How does a binder hold on to a helical surface where oily side chains lie among acids and bases? Covering the oily ones is usually favorable, but any charge buried along the way loses its water and needs a partner. That is the problem posed by a histidine kinase/HSP90-like ATPase domain-containing protein from Eubacteriales, approached here with a nanobody. Every structure and binding outcome below is predicted, and none is measured.

The target: MADFIKFTVTGKPEYIQVVRMGIATLAGNVGFDVEAVDDIKLAVDEACKAITCHGFNSWTNMYEVSCELQEDKMTIAVTDVGDGRSITKEYCPCKNCPQDGDLAMVVIKTLMDQVEIKAMYGEQKSIVMVKSK

The starting nanobody: QVQLQESGGGLVQAGGSLRLSCAASGRTWRTIVMGWFRQAPGKEREFVTAILVPRGADNYADSVKGRFTISRDNAKNTAYLQMNSLKPEDTAVYYCAGFEMRDRKSPAPYIYWGQGTQVTVSS

Modelled complex:
């Protein structure tokens, strides 16, 4: 049976560090080594930034980070669950973020064993990442 | 704070090879990814390849797999792009890019770009 932890987070960049520390704690408890924990931390940072449009006055008002913990792997999904409203509309550098080929996605795919961008309802997306021991 | 300088571009015949260099200077110790993007006339900038600086893991766009190789020299803070079996479709301005985790409290990563070097592949 897998264990589940979920964070529901306001789409402000300053809260990404809370998610990072929580995920790092979970990865350490599951038994990932130091290098793997560092990889997971960096990937989660980039996924949260990608979901909130590069961290500039986020265009989504809420996202979720869900974790499935298993003996041999950790699955993390970062999902835009906002109601389509932006906290601010002053700046968004891209229209299709996240997408394959973005620098953030390159980083995530280099650090994690499996990475998928899932289309959700409307223009909302989910970044699903898997790290195996 | 970090500056990137590309070199090695030029004109080459189809099937030929070029090696691009990207020298990084300044406060480079926090760079975690170096990479190459390209932009052909009338098109958006597209990803070509990147390398994770501490561990050397790399990733390639499908269109260049098997033909292009990224590498780096840690002592010189320089990334290299070996481009083999060049095609006219590879003609573009090639940009070096770096990704830096500047401050864990900062809301955004810092991405810095070189000025670009022209690669032209004639048929």
């Amino acid at each position: 049976m897998a264990d589940f932890i979920k964070f529901t987070v306001t789409g402000k960049p300053e809260y990404i560090q809370v998610v990072r520390m929580g995920i790092a704690t979970l990865a350490g408890n599951v038994g990932f080594d130091v290098e793997a924990v560092d990889d997971i931390k960096l990937a989660v940072d980039e996924a949260c930034k990608a979901i909130t449009c590069h961290g500039f006055n986020s265009w989504t008002n809420m996202y979720e980070v869900s974790c499935e913990l298993q003996e041999d792997k950790m699955t993390i999904a970062v999902t835009d669950v906002g109601d389509g409203r932006s906290i601010t509309k002053e700046y968004c550098p891209c229209k299709n973020c996240p997408q394959d080929g973005d620098l953030a996605m390159v980083v995530i795919k280099t650090l994690m064993d499996q990475v998928e961008i899932k289309a959700m309802y409307g223009e909302q997306k989910s970044i699903v990442m898997v790290k195996s021991k | 704070q970090v500056q990137l300088q590309e070199s090695g571009g030029g004109l080459v015949q189809a099937g030929g090879s070029l090696r691009l260099s990207c020298a990084a200077s300044g406060r480079t110790w926090r760079t975690i990814v170096m990479g190459w993007f390209r932009q052909a006339p009338g098109k958006e900038r597209e990803f070509v390849t990147a390398i994770l600086v501490p561990r050397g893991a790399d990733n390639y766009a499908d269109s260049v797999k098997g033909r292009f190789t990224i590498s780096r020299d840690n002592a010189k803070n320089t990334a290299y792009l070996q481009m083999n079996s060049l095609k006219p479709e590879d003609t573009a301005v090639y940009y070096c890019a770096g990704f830096e985790m500047r401050d864990r409290k900062s809301p955004a990563p810092y991405i810095y770009w070189g000025q670009g070097t022209q690669v032209t592949v004639s048929s």

Residues are numbered sequentially along each chain, with no antibody numbering scheme. Each round changes the baseline, meaning the best design so far. At first that is the starting nanobody, which cannot be placed reliably on the target.

True or false: M to W at position 101 and K to P at position 105, both in CDR3, weaken predicted binding. False, it becomes stronger, and this is the new baseline. The binder's W101 rests against the target's L42, while its P105 skims the target's P13, I16 and Q17. A broad ring suits an exposed leucine and proline may steady the loop, but the two share the credit.

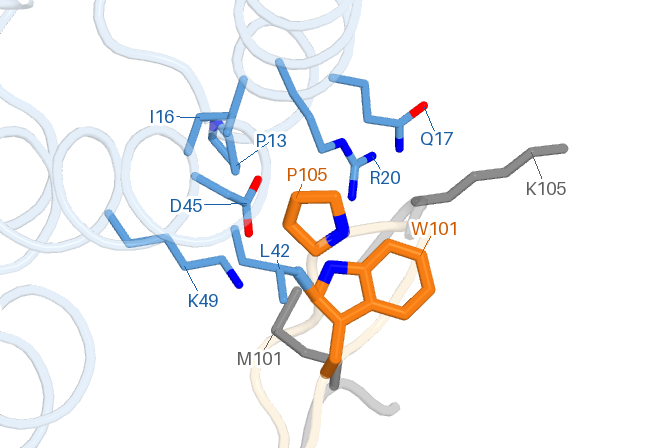
M to W at position 101 and K to P at position 105 near the target's P13, I16, Q17 and L42, with old side chains gray, new ones orange and target residues blue. Here and below, any dashes link polar atoms that lie close in one sampled model; the description keeps to bonds found in a majority of the models.

Is predicted binding lower or higher after I to Y at position 32 in CDR1 and P to R at position 54 in CDR2? Higher, so both are kept. The binder's I32 reached only the target's L42, whereas Y32 also covers V107 and L111. Its R54 forms a salt bridge with the target's D38, where proline had no lasting contact. The binder shifts and its F99 leaves the target's E46, but wider oily coverage and a matched charge plausibly outweigh that.

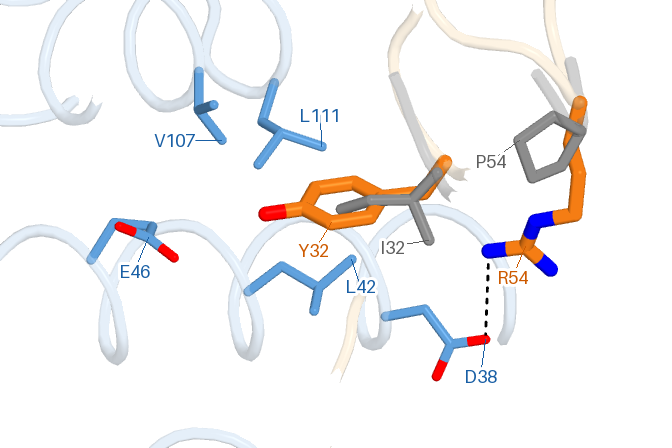
I to Y at position 32 and P to R at position 54, with the target's D38, L42, V107 and L111.

Could L to F at position 52 in CDR2 and P to Y at position 109 in CDR3 cost the binder some of its modelled grip? Yes, a great deal, and the baseline stands. The variant can no longer be placed with confidence. The binder's L52 sat against the target's T110 and L111, where a rigid ring may not fit. Its P109 had no steady contact, though replacing it could disturb the loop.

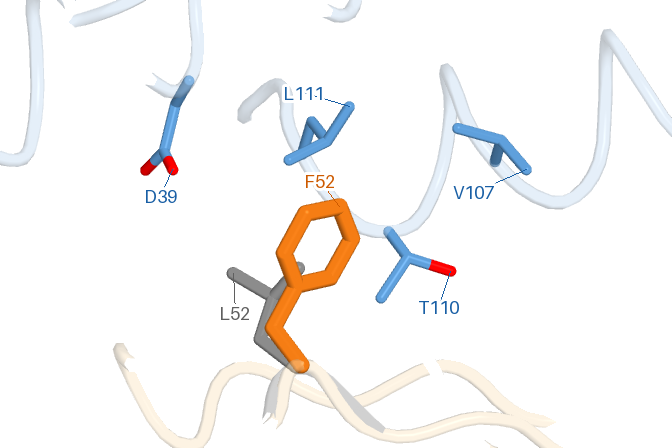
L to F at position 52, with the variant laid onto the earlier pose beside the target's T110 and L111.

True or false: R to Y at position 55 in CDR2, with D to Y at position 103 and R to S at position 104 in CDR3, weakens predicted binding. True, it becomes far weaker, and all three are dropped. No dependable complex emerges. In the baseline, the binder's R55 lies against the target's E35 and pairs with D39, albeit near the like-charged K131. Its D103 makes backbone hydrogen bonds to the target's Q17 and R20, and its R104 only brushes Q17. Three charges vanish together, so none can be singled out.

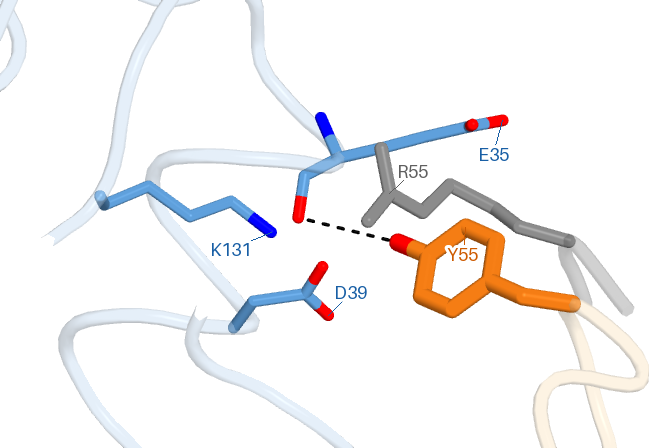
R to Y at position 55, with the target's E35, D39 and K131.

Is predicted binding lower or higher after R to H at position 55 and D to H at position 103? Lower, so the baseline stays. The binder's H55 hydrogen-bonds to the target's D39 in place of the salt bridge, and its H103 keeps the backbone bond to R20 but not to Q17. As the binder shifts, its W101 gains a hydrogen bond to the target's D45, but its framework F37 leaves the target's V106 and its P105 leaves I16. Those lost oily contacts may matter as much as the charges.

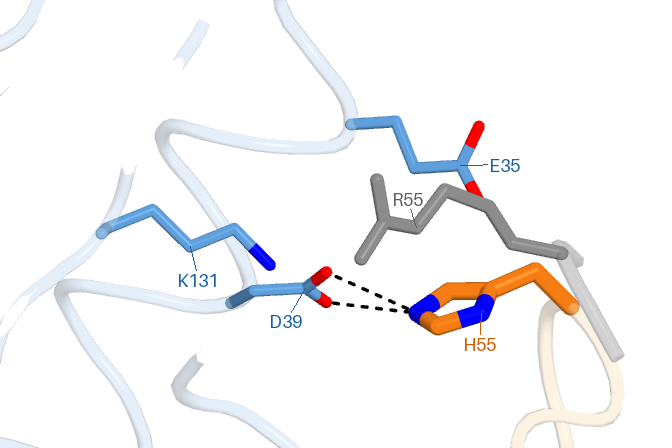
R to H at position 55, with the target's E35, D39 and K131.

Could V to I at position 33 in CDR1 and L to I at position 52 loosen the modelled grip? No, it tightens, and both enter the baseline. The binder's V33 only grazed the target's T110, while I33, one carbon larger, nestles against V107, T110 and L111. Its I52 holds the target's T110 and L111 as leucine did. Fuller packing at 33 is the likelier explanation, though it is not tested alone.

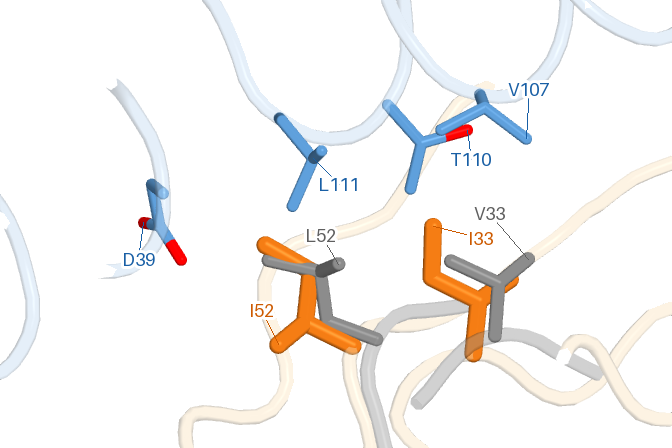
V to I at position 33 and L to I at position 52, with the target's V107, T110 and L111.

True or false: D to P at position 103 and P to T at position 109 weaken predicted binding. False; it hardly shifts, and neither is adopted. The binder's D103, by now salt-bridged to the target's R20, gives way to a proline that holds R20 by a backbone bond. Its P109 lay against the target's E46, L103 and A104, while T109 keeps only E46 and hydrogen-bonds to it. The binder's A108 adds a backbone bond to the target's K49. Gains and losses seem to cancel.

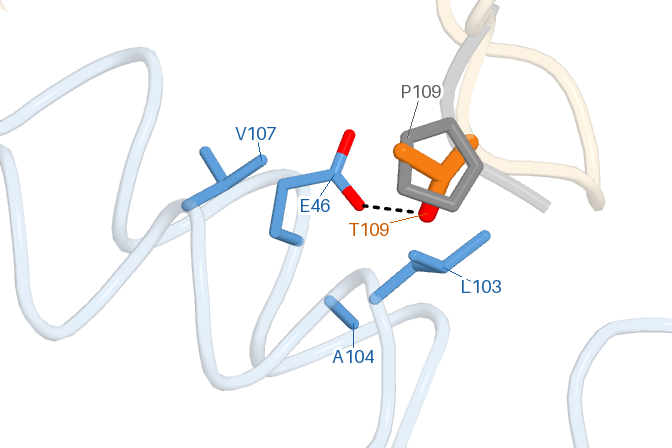
P to T at position 109, with the target's E46, L103 and A104.

Is predicted binding lower or higher after R to K at position 54 and N to D at position 59, both in CDR2? Lower, and both are discarded. The binder's R54 only just reaches the target's D38 in this baseline, and K54 has no stable contact. Its N59 rested on the target's T110, whereas D59 merely skims K109 and T110. An acid near a lysine looks attractive, but no salt bridge forms to repay the likely cost of shedding water.

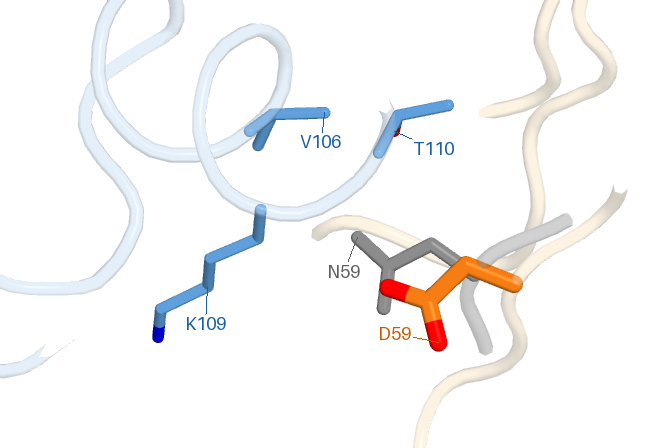
N to D at position 59, with the target's V106, K109 and T110.

Could R to S at position 55 and S to P at position 106 in CDR3 cost some modelled grip? Yes, it loosens sharply, and the baseline holds. The binder's S55 gives up the salt bridge to the target's D39 and scarcely reaches E35, which the binder's R54 now contacts. Position 106 moves from grazing the target's K49 to leaning on P13. Meanwhile the binder's Y32 loses the target's V107, and its P107 loses F56. Either the missing charge or a proline-distorted loop could be responsible.

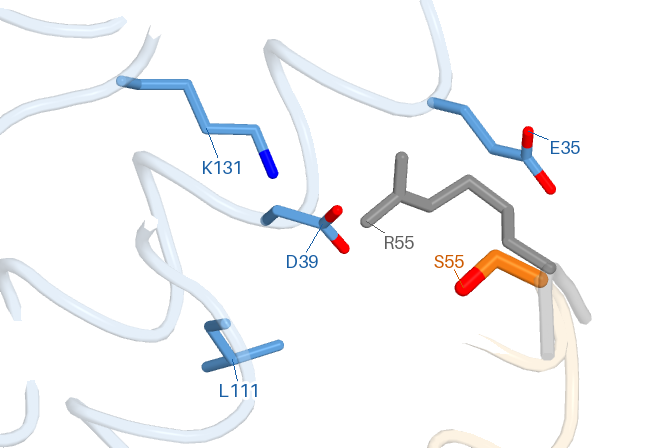
R to S at position 55, with the target's E35, D39 and K131.

True or false: I to F at position 52 and P to S at position 107 in CDR3 weaken predicted binding. True, severely, so neither survives. The binder's I52 lay against the target's T110 and L111, and its P107 against F56, but the variant has no trustworthy placement. F52 has now accompanied this result twice, suggesting that the ring is too bulky, though each time a CDR3 proline is also lost.

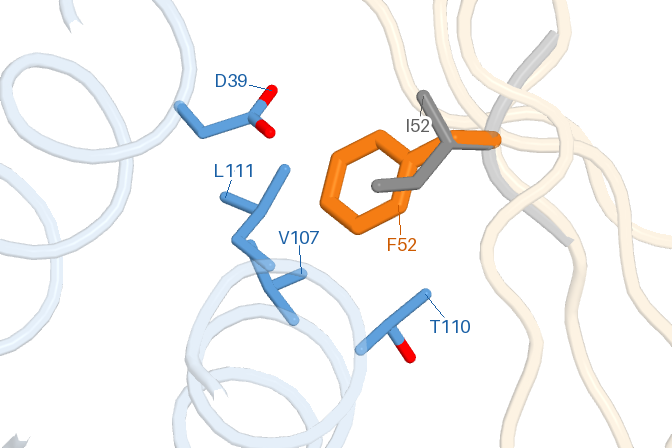
I to F at position 52, with the variant laid onto the earlier pose beside the target's T110 and L111.

Is predicted binding lower or higher after R to G at position 104 and S to I at position 106? Higher, giving a new baseline. The binder's R104 had no consistent partner, whereas G104 makes a backbone hydrogen bond to the target's R20, perhaps helped by flexibility and the removal of a like charge. Position 106 trades a light touch on the target's K49 for light touches on P13 and R20. The binder's P107 leaves the target's F56, and its Y32 leaves V107 to lie against D38 and hydrogen-bond to the side chain and backbone of D39.

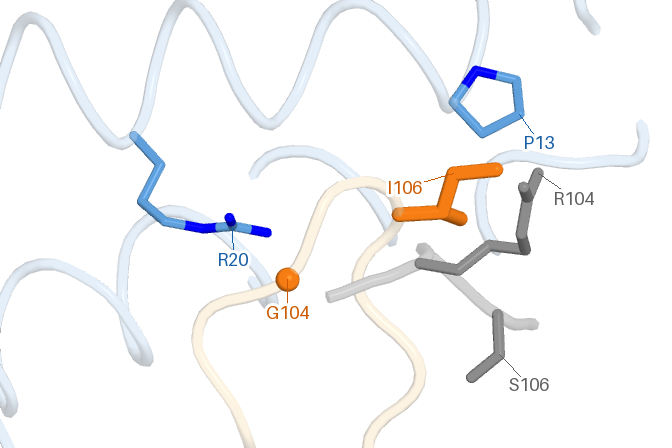
R to G at position 104 and S to I at position 106 beside the target's P13 and R20, with the old binder laid onto the new pose.

Could I to M at position 33 and I to A at position 111 in CDR3 cost some modelled grip? Yes, it loosens, and both isoleucines stay. The binder's M33 keeps the target's V107 and T110 but misses L111, and its A111 hardly reaches the target's L103, which isoleucine covered. The binder's F99 picks up L103, while its Y32 returns to the target's V107, abandoning D38 and D39. Branched side chains appear to fill this oily patch better.

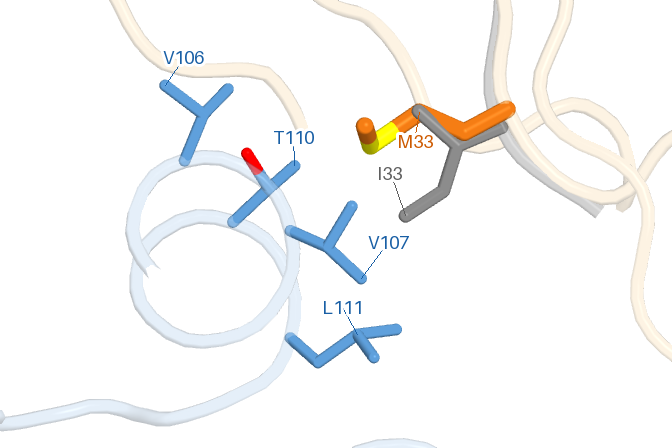
I to M at position 33, with the target's V107, T110 and L111.

True or false: W to Y at position 101 and G to Q at position 104 weaken predicted binding. True, so the baseline is unchanged. The binder's W101 spans the target's K41 and L42 and hydrogen-bonds to D45, but the smaller Y101 retains only L42. Its Q104 lacks glycine's bond to the target's R20. The binder's Y32 also loses the target's D38 and D39 backbone, and its D103 loses a salt bridge to K41. A new contact between the binder's N59 and the target's K109 apparently cannot compensate.

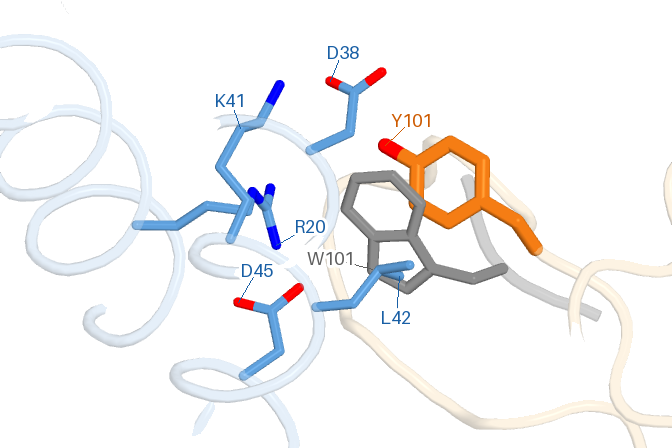
W to Y at position 101, with the target's K41, L42 and D45.

Is predicted binding lower or higher after T to L at position 31 in CDR1, R to S at position 55 and P to T at position 109? Higher, and all three carry forward. The binder's P109 only leaned on the target's E46 and K49, but T109, whose hydroxyl can donate and accept, hydrogen-bonds to both. The binder's P105 and I106 settle onto the target's Q17 and P13, and its D103 swaps salt bridges to R20 and K41 for a backbone bond to R20. Position 31 has no steady contact either way, so contacts cannot explain its role.

The binder's S55 again forfeits the bridge to the target's D39, which is evidently dispensable here and makes P106 more suspect in the earlier loss. T109 also fared differently before, so its value may depend on its neighbors.

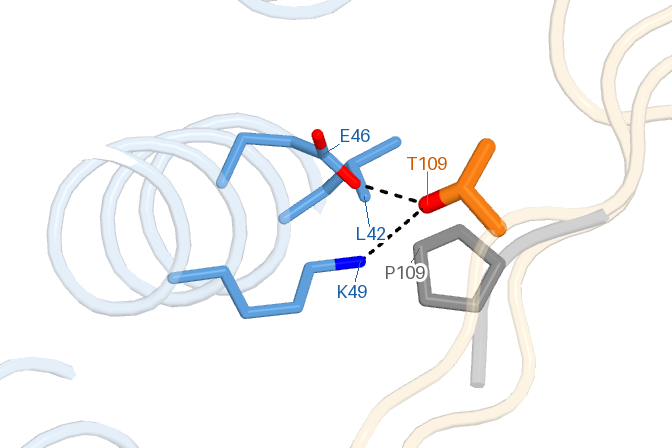
P to T at position 109, with the target's L42, E46 and K49.

Could V to L at position 53 in CDR2 and F to V at position 99 in CDR3 cost some modelled grip? No, it stays about as before, and the baseline is retained. Neither residue at 53 engages the target steadily, and the binder's V99 meets the target's V107 as F99 did, suggesting that a ring is optional. The binder's D103 regains the target's K41 and its T109 leans on E46, while its P105 leaves Q17.

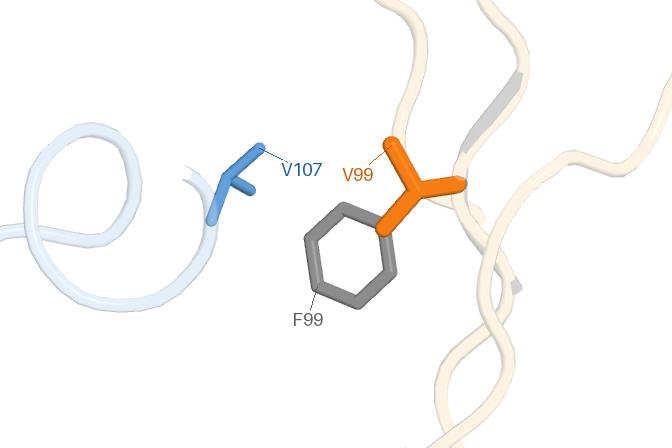
F to V at position 99, with the target's V107.

True or false: Y to S at position 32 and G to S at position 104 weaken predicted binding. True, and both are set aside. The binder's Y32 covers the target's D38, L42 and L111 and hydrogen-bonds to D39, while S32 only brushes L42. Its S104 preserves the backbone bond to the target's R20, and its D103 gains a salt bridge to K41. The loss therefore probably lies with position 32, where serine has a hydroxyl but neither the ring nor the reach.

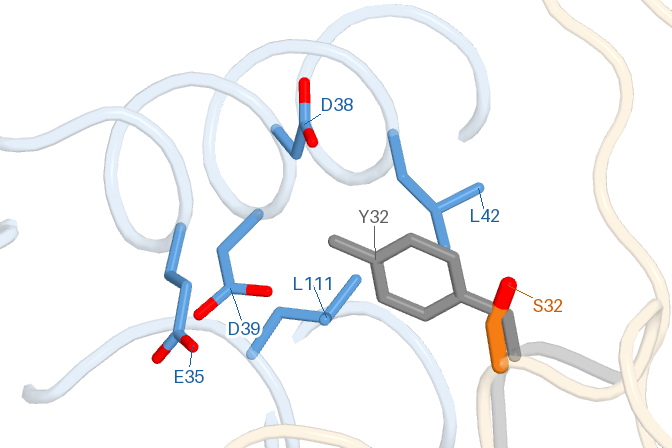
Y to S at position 32, with the target's D38, D39, L42 and L111.

The best design is the baseline from round 14, which has a confidently modelled interface and is predicted to bind far better than the start.

Its sequence: QVQLQESGGGLVQAGGSLRLSCAASGRTWRLYIMGWFRQAPGKEREFVTAIIVRSGADNYADSVKGRFTISRDNAKNTAYLQMNSLKPEDTAVYYCAGFEWRDGPIPATYIYWGQGTQVTVSS

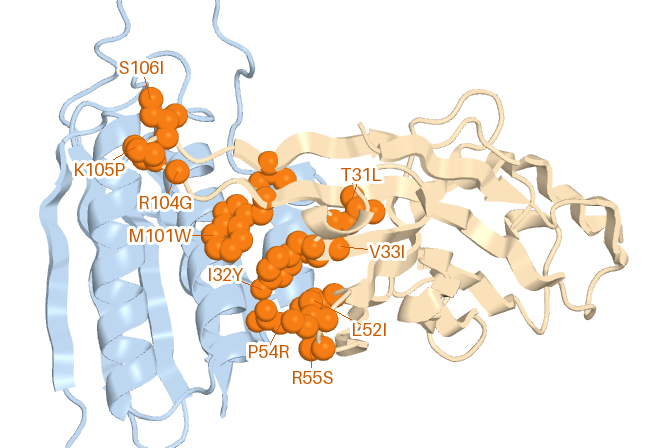
The whole final complex, with the target pale blue, the binder pale orange and side chains that differ from the start as orange spheres.

So what does this target want? The predictions favor large aromatics around its L42: the binder's Y32, which also bonds to the target's D39, and W101, which also bonds to D45. Over the target's T110 and L111 they favor isoleucines at binder positions 33 and 52, with N59 alongside. The binder's F37, F47, F99 and I111 cover the rest of the oily patch, the target's L103, V106 and V107.

At the polar edges, they favor the binder's R54 pairing with the target's E35 and D38, T109 bonding to E46 and K49, and a small residue at 104 that lets the backbone meet R20. The binder's P105, I106 and P107 lie along the target's P13 to Q17, with P107 also reaching D45 and K49.

The predictions argue against shrinking binder positions 32, 101 or 111, and against F52, M33, D59 or P106, though each was tried only alongside other changes. Overall, they favor close packing and well-placed hydrogen bonds over keeping every salt bridge.